Q: What surface does this antibody Fv cover? Its target is a serine/threonine protein kinase from Actinoplanes, or possibly one domain of it.

The target is: MQQIEITHEGVSVTSRSDPLMSLFGTEMRPGVTDVVNLPWAEITRITLTRFDVPPGYPRSTSLEIDVAWGEYVTVHEDAEGFAAAVRELCRLSGRPITEDGPIWPAPDGS

The starting design is: VH: EVQLQQSGAELVRPGALVKLSCKASGFTFTDYFMHWVKQRPEQGLEWIGRIDPYYGGAIYDPKFQGKASITADTSSNTAYLQLSSLTSEDTAVYYCARALGIFTKNTMAYWGQGTSVTVSS VL: DIQMTQSPASLSVSVGETVTITCRASENINKGLAWYQQKQGKSPQLLVYAASKLADGVPSRFSGSGSGTQYSLKINSLQSEDFGNYYCQHYYSRDSWTFGGGTKLEIK

Predicted complex (target, then binder):
């Protein structure tokens, strides 16, 4: 499960997974919580990306956040706060909400 | 404990097809990119491609486009590398590797033991 | 594609010496670079990512540095377990990741 929050410093993304438990209550795999806080200065662009999925799949969109040191963060559309984050990013950049494509930063020369 | 268990060695004929497996345990399979890397005998490393198991989307180095097909099965926590139209140039050890973290996707921190593929007539 | 030029191709050195291995990228990779170690008959292991960050469990005698197109891995006070092959790898682009040609580190 993912969460995304837009803050005045940048973008915060959290990913959580629960422990996997056996039928006898033994922990087979530990739970994990990872948090990344991306300051605006480290983000080079944010893009809505549509993936081709088999017919009948309910979700096919992600936010892809490119960072300056060659990594990128993918936030799936079922993440908590996804719709709010898209709206806020578009508000901050002055871009319209689209089905895919760049949503932050503001367009050059606009 | 993060573990990647690869399938056993393959001896195959030219023109054949082989499908290698990489079974993951100790982490949430859909949260991490899985990479495939080729190493020919006494040579360096070549990145083949990677898959995002959440979406099933794979990308490939141009040298492997049309040669390699990367898939993932989230019900069995297994990534696959399929190699087609095998030639002697495909004789190598093939590694699967998991990304370092959920947000450090492009570095390969946890490696399988490798699968040796030998293409001989 | 971004080309990676790794040097030297091999080194013959003694335990206790300090070693520097370099990688040059054909264009700015902005610290999107990792270093890997591969011992004979073993899988590669991550040493450094983001040019300078040590992976968990890697001894502090290893250090990475660099920016732009020039990057280095330094091994201080070399130990017997450090002999093997070393590879750099850029990951700055989304769809083209290239390893350097490797450096074989041998005991003198």
């Amino acid at each position: 499960m993912q969460q995304i929050e837009i803050t005045h410093e940048g973008v915060s993304v959290t990913s959580r997974s629960d422990p996997l438990m056996s039928l006898f209550g033994t922990e087979m795999r530990p739970g994990v919580t990872d948090v990344v806080n991306l300051p605006w200065a480290e983000i080079t662009r944010i893009t809505l990306t549509r993936f081709d999925v088999p017919p009948g799949y309910p979700r096919s969109t992600s936010l892809e956040i490119d960072v300056a040191w060659g990594e990128y963060v993918t936030v799936h559309e079922d993440a908590e706060g996804f719709a709010a984050a898209v709206r806020e990013l578009c508000r901050l950049s002055g871009r319209p909400i689209t089905e895919d494509g760049p949503i932050w930063p503001a367009p050059d020369g606009s | 404990e993060v573990q990647l268990q690869q399938s056993g060695a393959e001896l195959v004929r030219p023109g054949a097809l082989v499908k290698l497996s990489c079974k993951a345990s100790g982490f949430t399979f859909t949260d991490y990119f899985m990479h495939w890397v080729k190493q020919r005998p006494e040579q360096g490393l070549e990145w083949i491609g990677r898959i995002d198991p959440y979406y099933g989307g794979a990308i490939y180095d141009p040298k492997f486009q049309g040669k390699a097909s990367i898939t993932a099965d989230t019900s069995s926590n297994t990534a696959y590398l399929q190699l087609s139209s095998l030639t002697s140039e495909d004789t190598a050890v093939y590694y699967c590797a998991r990304a370092l973290g959920i947000f450090t996707k492009n570095t390969m921190a946890y490696w399988g033991q490798g699968t040796s593929v030998t293409v001989s007539s | 594609d971004i080309q990676m030029t790794q040097s030297p191709a091999s080194l013959s050195v003694s335990v206790g010496e300090t070693v520097t291995i370099t990688c040059r990228a054909s264009e700015n990779i902005n610290k999107g670079l990792a270093w890997y170690q591969q011992k004979q008959g073993k899988s590669p292991q991550l040493l450094v990512y983001a040019a300078s960050k040590l992976a968990d469990g890697v001894p502090s005698r290893f250090s990475g540095s660099g920016s732009g197109t020039q990057y280095s891995l330094k091994i201080n006070s070399l130990q017997s377990e450090d002999f093997g092959n070393y590879y750099c790898q850029h990951y700055y682009s989304r769809d083209s990741w290239t390893f350097g040609g490797g450096t074989k580190l041998e005991i003198k």

A: The modelled site consists mostly of beta strands, with adjoining loops. None of these binders has been made or assayed; all structures and binding effects are predictions. H: and L: mark the binder's heavy and light chains, each numbered sequentially, and target residues have no prefix. Each trial is compared with the working design, the best so far.

Q: What do G to P at position H:26 and Y to L at position L:91 do?

A: Predicted binding is essentially unchanged. The starting design cannot be placed reliably on the target, and neither can this CDR-H1 and CDR-L3 variant.

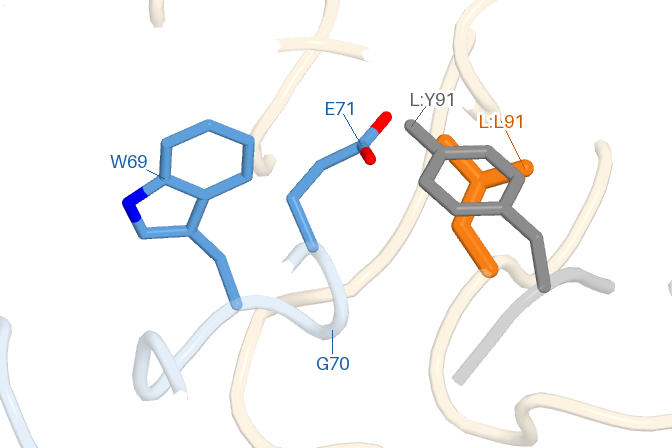
Y to L at position L:91 near W69, G70 and E71, with old side chains gray, new ones orange and target residues blue in all close-ups. Only one of the repeated predictions is pictured each time, with dashes for its possible hydrogen bonds; only those that persist from model to model count as bonds in the text.

Q: And F to Y at position H:27 with N to M at position H:106?

A: They are expected to make little difference. Adding a hydroxyl in CDR-H1 and a hydrophobic side chain in CDR-H3 leaves the placement uncertain.

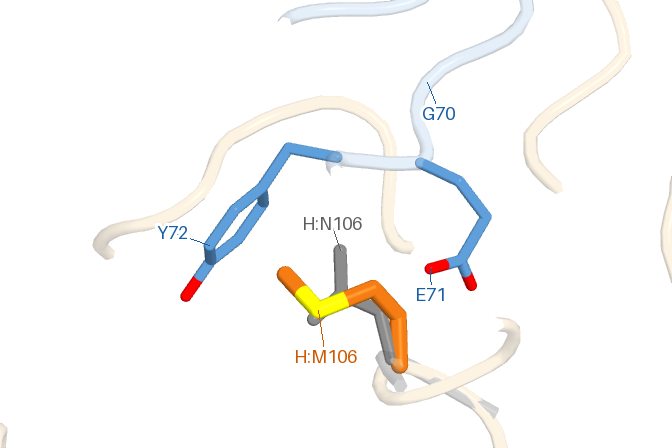
N to M at position H:106, near G70, E71 and Y72.

Q: What about F to G at position H:33 with Y to R at position H:55?

A: This pair is predicted to be neutral. CDR-H1 and CDR-H2 each lose a ring, but without a dependable interface, that says little about the rings' value.

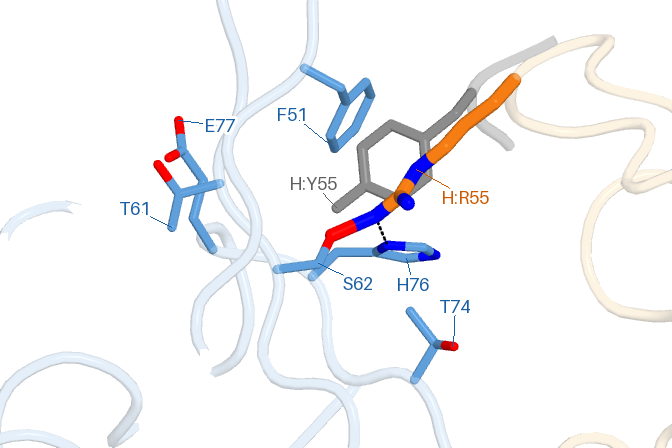
Y to R at position H:55, near F51, S62 and H76.

Q: How do Y to H at position H:55 and N to H at position L:30 fare?

A: Predicted binding stays about level. Histidines in CDR-H2 and CDR-L1 bring no clear binding mode, so the start remains the working design.

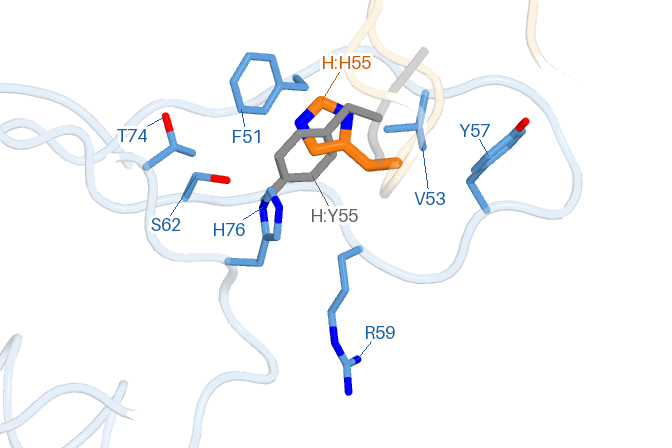
Y to H at position H:55, near F51, S62 and H76.

Q: What comes of G to E at position H:57 with I to P at position H:102?

A: The pair is predicted to strengthen binding, and both changes enter the working design. A credible interface appears, with H:E57 in CDR-H2 against F51, and H:P102 in CDR-H3 against S15 and D34. Proline restricts the backbone and may steady its loop, but neither change can be credited alone.

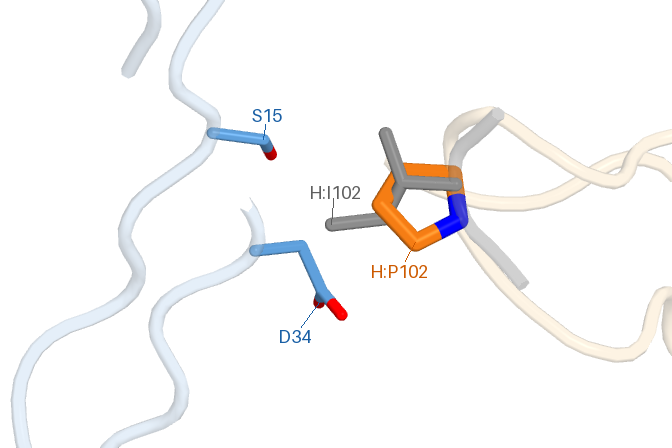
I to P at position H:102, near S15 and D34.

Q: What does G to W at position L:32 do?

A: It is expected to hurt. This CDR-L1 glycine makes a backbone-to-backbone hydrogen bond with W69, and with tryptophan the binder has no reliable placement. So close an approach may leave little room for bulk.

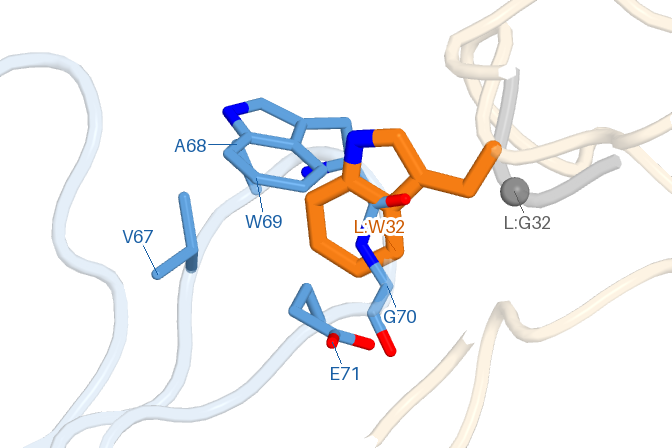
G to W at position L:32, overlaid on the earlier pose near A68, W69 and G70.

Q: And P to I at position H:102 with N to G at position L:30?

A: Predicted binding is reduced. In the working design, H:P102 meets S15 and D34, while L:N30 lies against W69 and hydrogen-bonds to the A68 backbone. Without them the placement becomes uncertain, and either loss could be responsible.

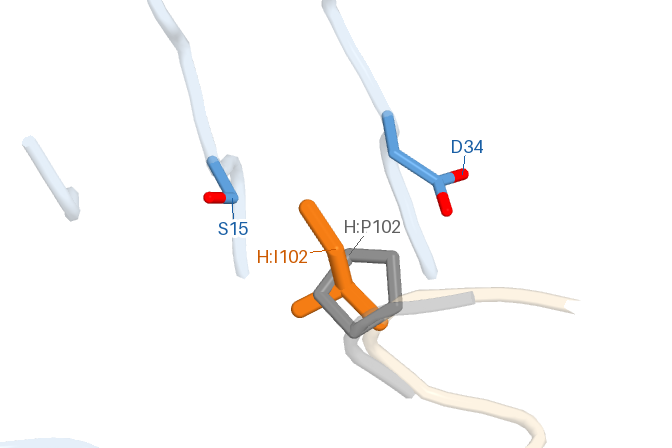
P to I at position H:102, near S15 and D34.

Q: What if Y to R at position H:54 accompanies P to I at position H:102?

A: That is predicted to weaken binding. H:Y54 in CDR-H2 rests against P58 and H76 and hydrogen-bonds to D78, whereas the variant has no dependable interface. Losing proline is common to this setback and the previous one, which suggests it matters without isolating it.

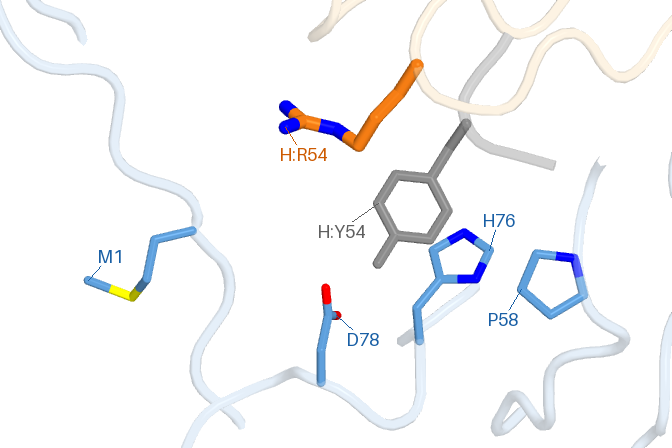
Y to R at position H:54, near P58, H76 and D78.

Q: How about Y to N at position H:55 with Y to F at position L:92?

A: They are predicted to be harmless, but are not kept. H:Y55 contacts F51, S60, S62 and H76 and hydrogen-bonds to the T61 backbone, while the smaller asparagine only grazes F51, V53, P54 and S60. At L:92, phenylalanine keeps the G70 contact but loses W69. The contacts do not explain why these losses cost so little.

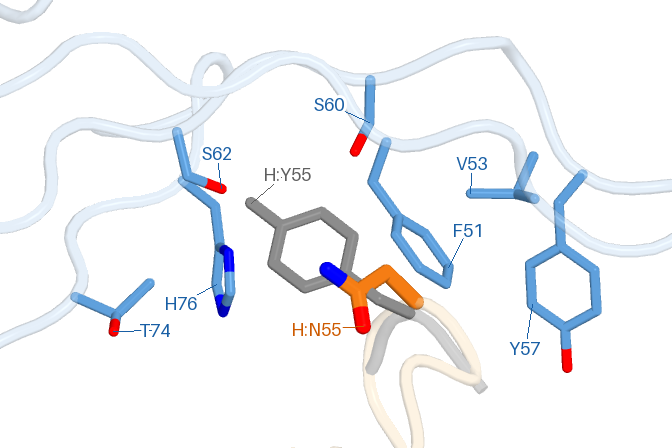
Y to N at position H:55, near F51, S60 and H76.

Q: What follows from Y to T at position H:54 with Y to H at position L:91?

A: Predicted binding is about the same, so the working design stands. Threonine gives up the P58, H76 and D78 contacts, and neighboring H:Y55 loses F51, T61 and S62. Meanwhile L:91 goes from brushing G70 and E71 to resting on W69, joined by L:Y49 and L:A50, and H:K105 reaches Y72. These gains may offset the losses.

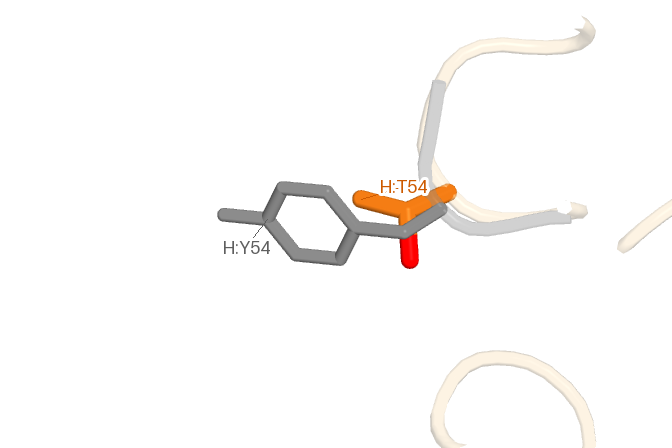
Y to T at position H:54, with the old binder overlaid on the new pose and no target residue near enough to draw.

Q: And Y to S at position L:92 alone?

A: It is expected neither to help nor to hurt, and is left behind. Tyrosine lies against W69 and G70, while serine merely skims G70, so the ring appears dispensable.

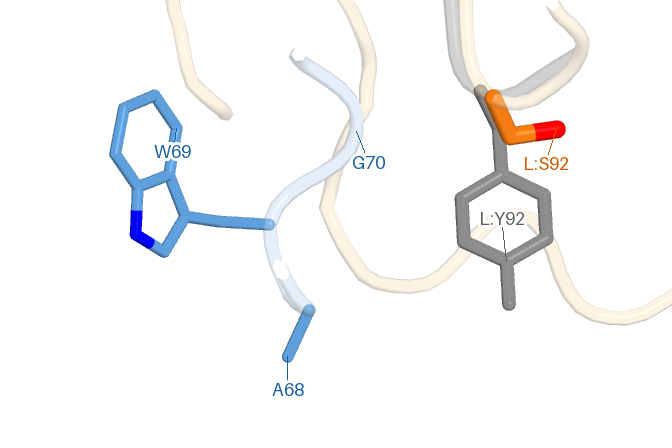
Y to S at position L:92, near A68, W69 and G70.

Q: What about G to L at position H:26?

A: This change is predicted to be helpful and joins the working design. Glycine lightly touches R29, and leucine brushes both R29 and L20. A little hydrophobic contact or a less flexible CDR-H1 may contribute, though such faint contacts hardly explain the gain.

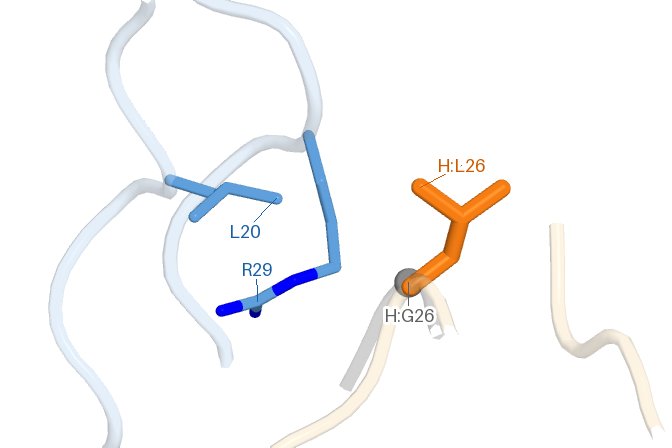
G to L at position H:26, near L20 and R29.

Q: How does G to W at position L:32 fare in this background?

A: It is again predicted to be harmful. Here glycine has no steady contact, whereas tryptophan lies against W69 and hydrogen-bonds to its backbone, and H:L26 gains a backbone hydrogen bond to R29. The added contacts do not account for the decline; fitting the large ring may carry a cost.

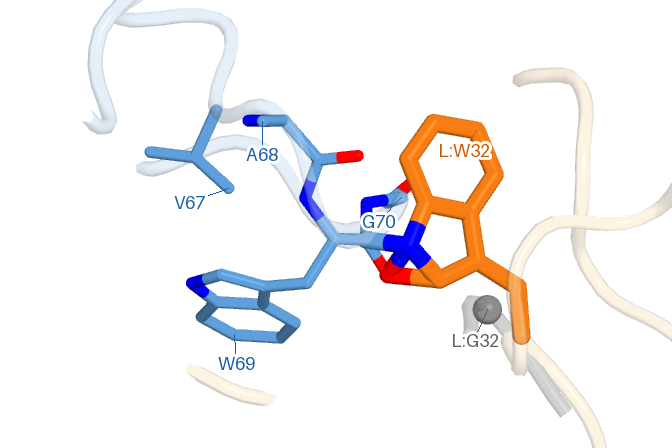
G to W at position L:32, near A68, W69 and G70.

Q: And Y to V at position H:54?

A: Predicted binding is reduced. Tyrosine contacts H76 and hydrogen-bonds to D78, and with the short, nonpolar valine the placement becomes unreliable. Those contacts probably matter unless others compensate, as they may in the threonine trial.

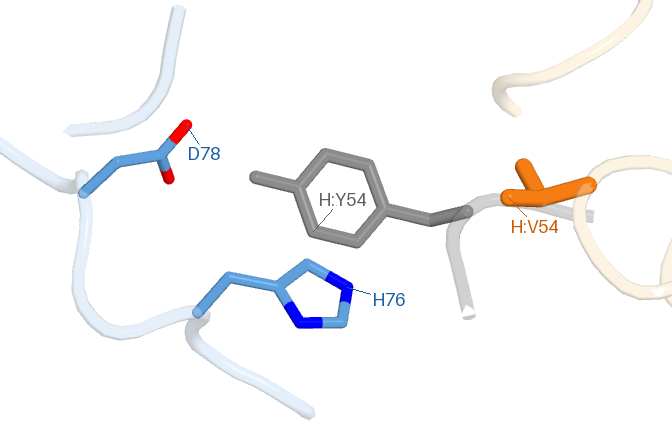
Y to V at position H:54, near H76 and D78.

Q: What do P to G at position H:102 and F to E at position H:103 do?

A: They are predicted to weaken binding greatly. H:P102 meets S15 and D34, and H:F103 sits on a patch formed by V13, T14, S15, D34, V35, V36 and V73. The variant has no convincing interface. Glycine may loosen the loop, and glutamate would put a negative charge among valines and beside D34, though the effects cannot be separated.

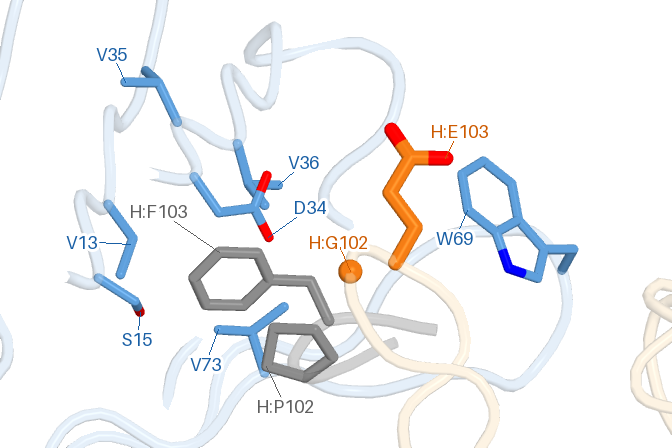
P to G at position H:102 and F to E at position H:103, near V13, S15, D34, V36 and V73.

Q: What about K to H at position H:105 with N to A at position H:106?

A: Predicted binding is greatly improved, and both changes are kept. Lysine hydrogen-bonds to T74 and, through its backbone, to E71. Histidine keeps the T74 bond, drops the E71 bond and rests against Y72, while alanine gives up asparagine's contact with E71. Ring-to-ring packing may suit this spot and the smaller neighbor may ease the fit, but the credit belongs to the pair.

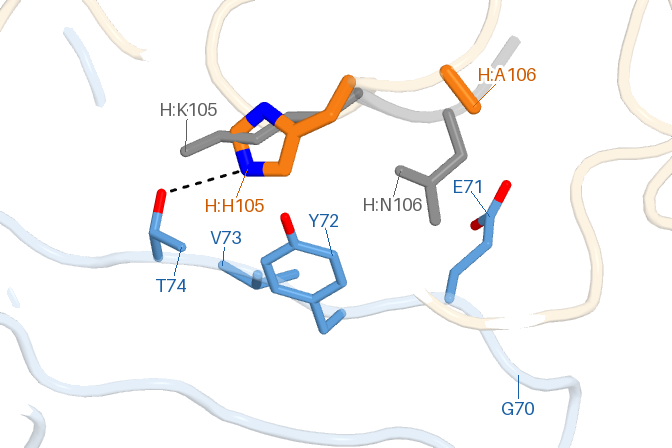
K to H at position H:105 and N to A at position H:106, near E71, Y72 and T74.

Q: And F to I at position H:103?

A: It is expected to hurt badly. Isoleucine retains V13, T14, S15, D34, V36 and V73 but loses Q2. Elsewhere, L:Y92 loses W69, while H:T104 gains E71, H:H105 gains V73, and the H:A106 backbone hydrogen-bonds to E71. These shifts do not explain so large a drop; the flat ring probably fills the patch better than a smaller, branched side chain.

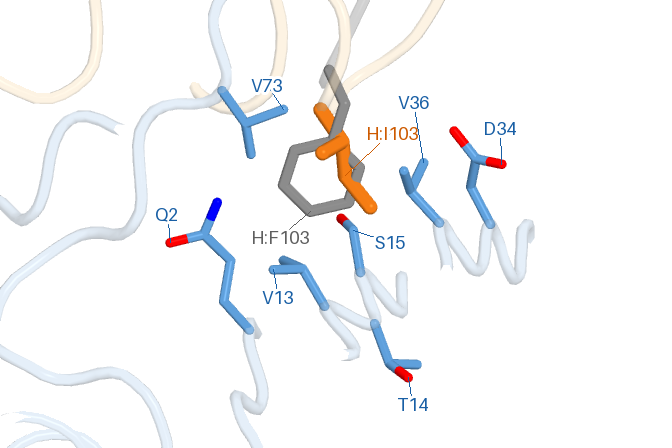
F to I at position H:103, near Q2, V13, V36 and V73.

Q: Which design is best overall?

A: It carries H:L26, H:E57, H:P102, H:H105 and H:A106 with the original light chain. Its predicted binding is far better than the start's, with moderate confidence in the modelled interface.

Its sequence is: VH: EVQLQQSGAELVRPGALVKLSCKASLFTFTDYFMHWVKQRPEQGLEWIGRIDPYYGEAIYDPKFQGKASITADTSSNTAYLQLSSLTSEDTAVYYCARALGPFTHATMAYWGQGTSVTVSS VL: DIQMTQSPASLSVSVGETVTITCRASENINKGLAWYQQKQGKSPQLLVYAASKLADGVPSRFSGSGSGTQYSLKINSLQSEDFGNYYCQHYYSRDSWTFGGGTKLEIK

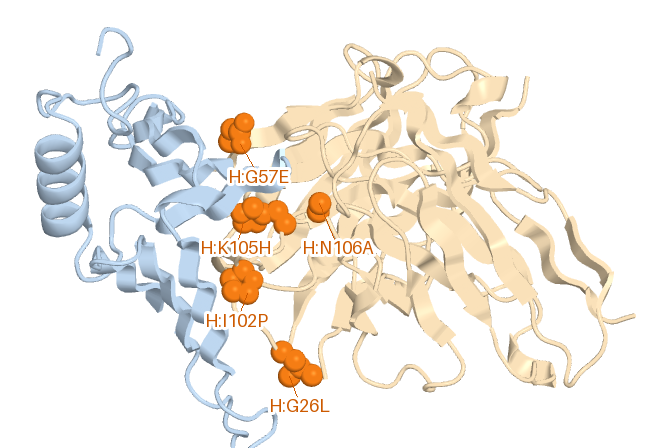
The final complex, with the target pale blue, the binder pale orange and side chains that differ from the start as orange spheres.

Q: What does this target want from a binder?

A: The predictions favor a CDR-H3 with phenylalanine at H:103 on the valine-rich patch, and histidine at H:105 against Y72 and T74, paired with alanine at H:106. They also favor proline at H:102 together with glutamate at H:57, leucine at H:26, and tyrosine at H:54 reaching H76 and D78.

In the final model, H:F33, H:R50 and L:R94 also meet Y72, and L:R94 forms salt bridges with E64 and D66, though no trial isolates these residues. The tyrosines at H:55 and L:92 appear more replaceable than their contacts suggest. The predictions argue against tryptophan at L:32, valine at H:54 and, above all, giving up the ring at H:103, even for hydrophobic isoleucine.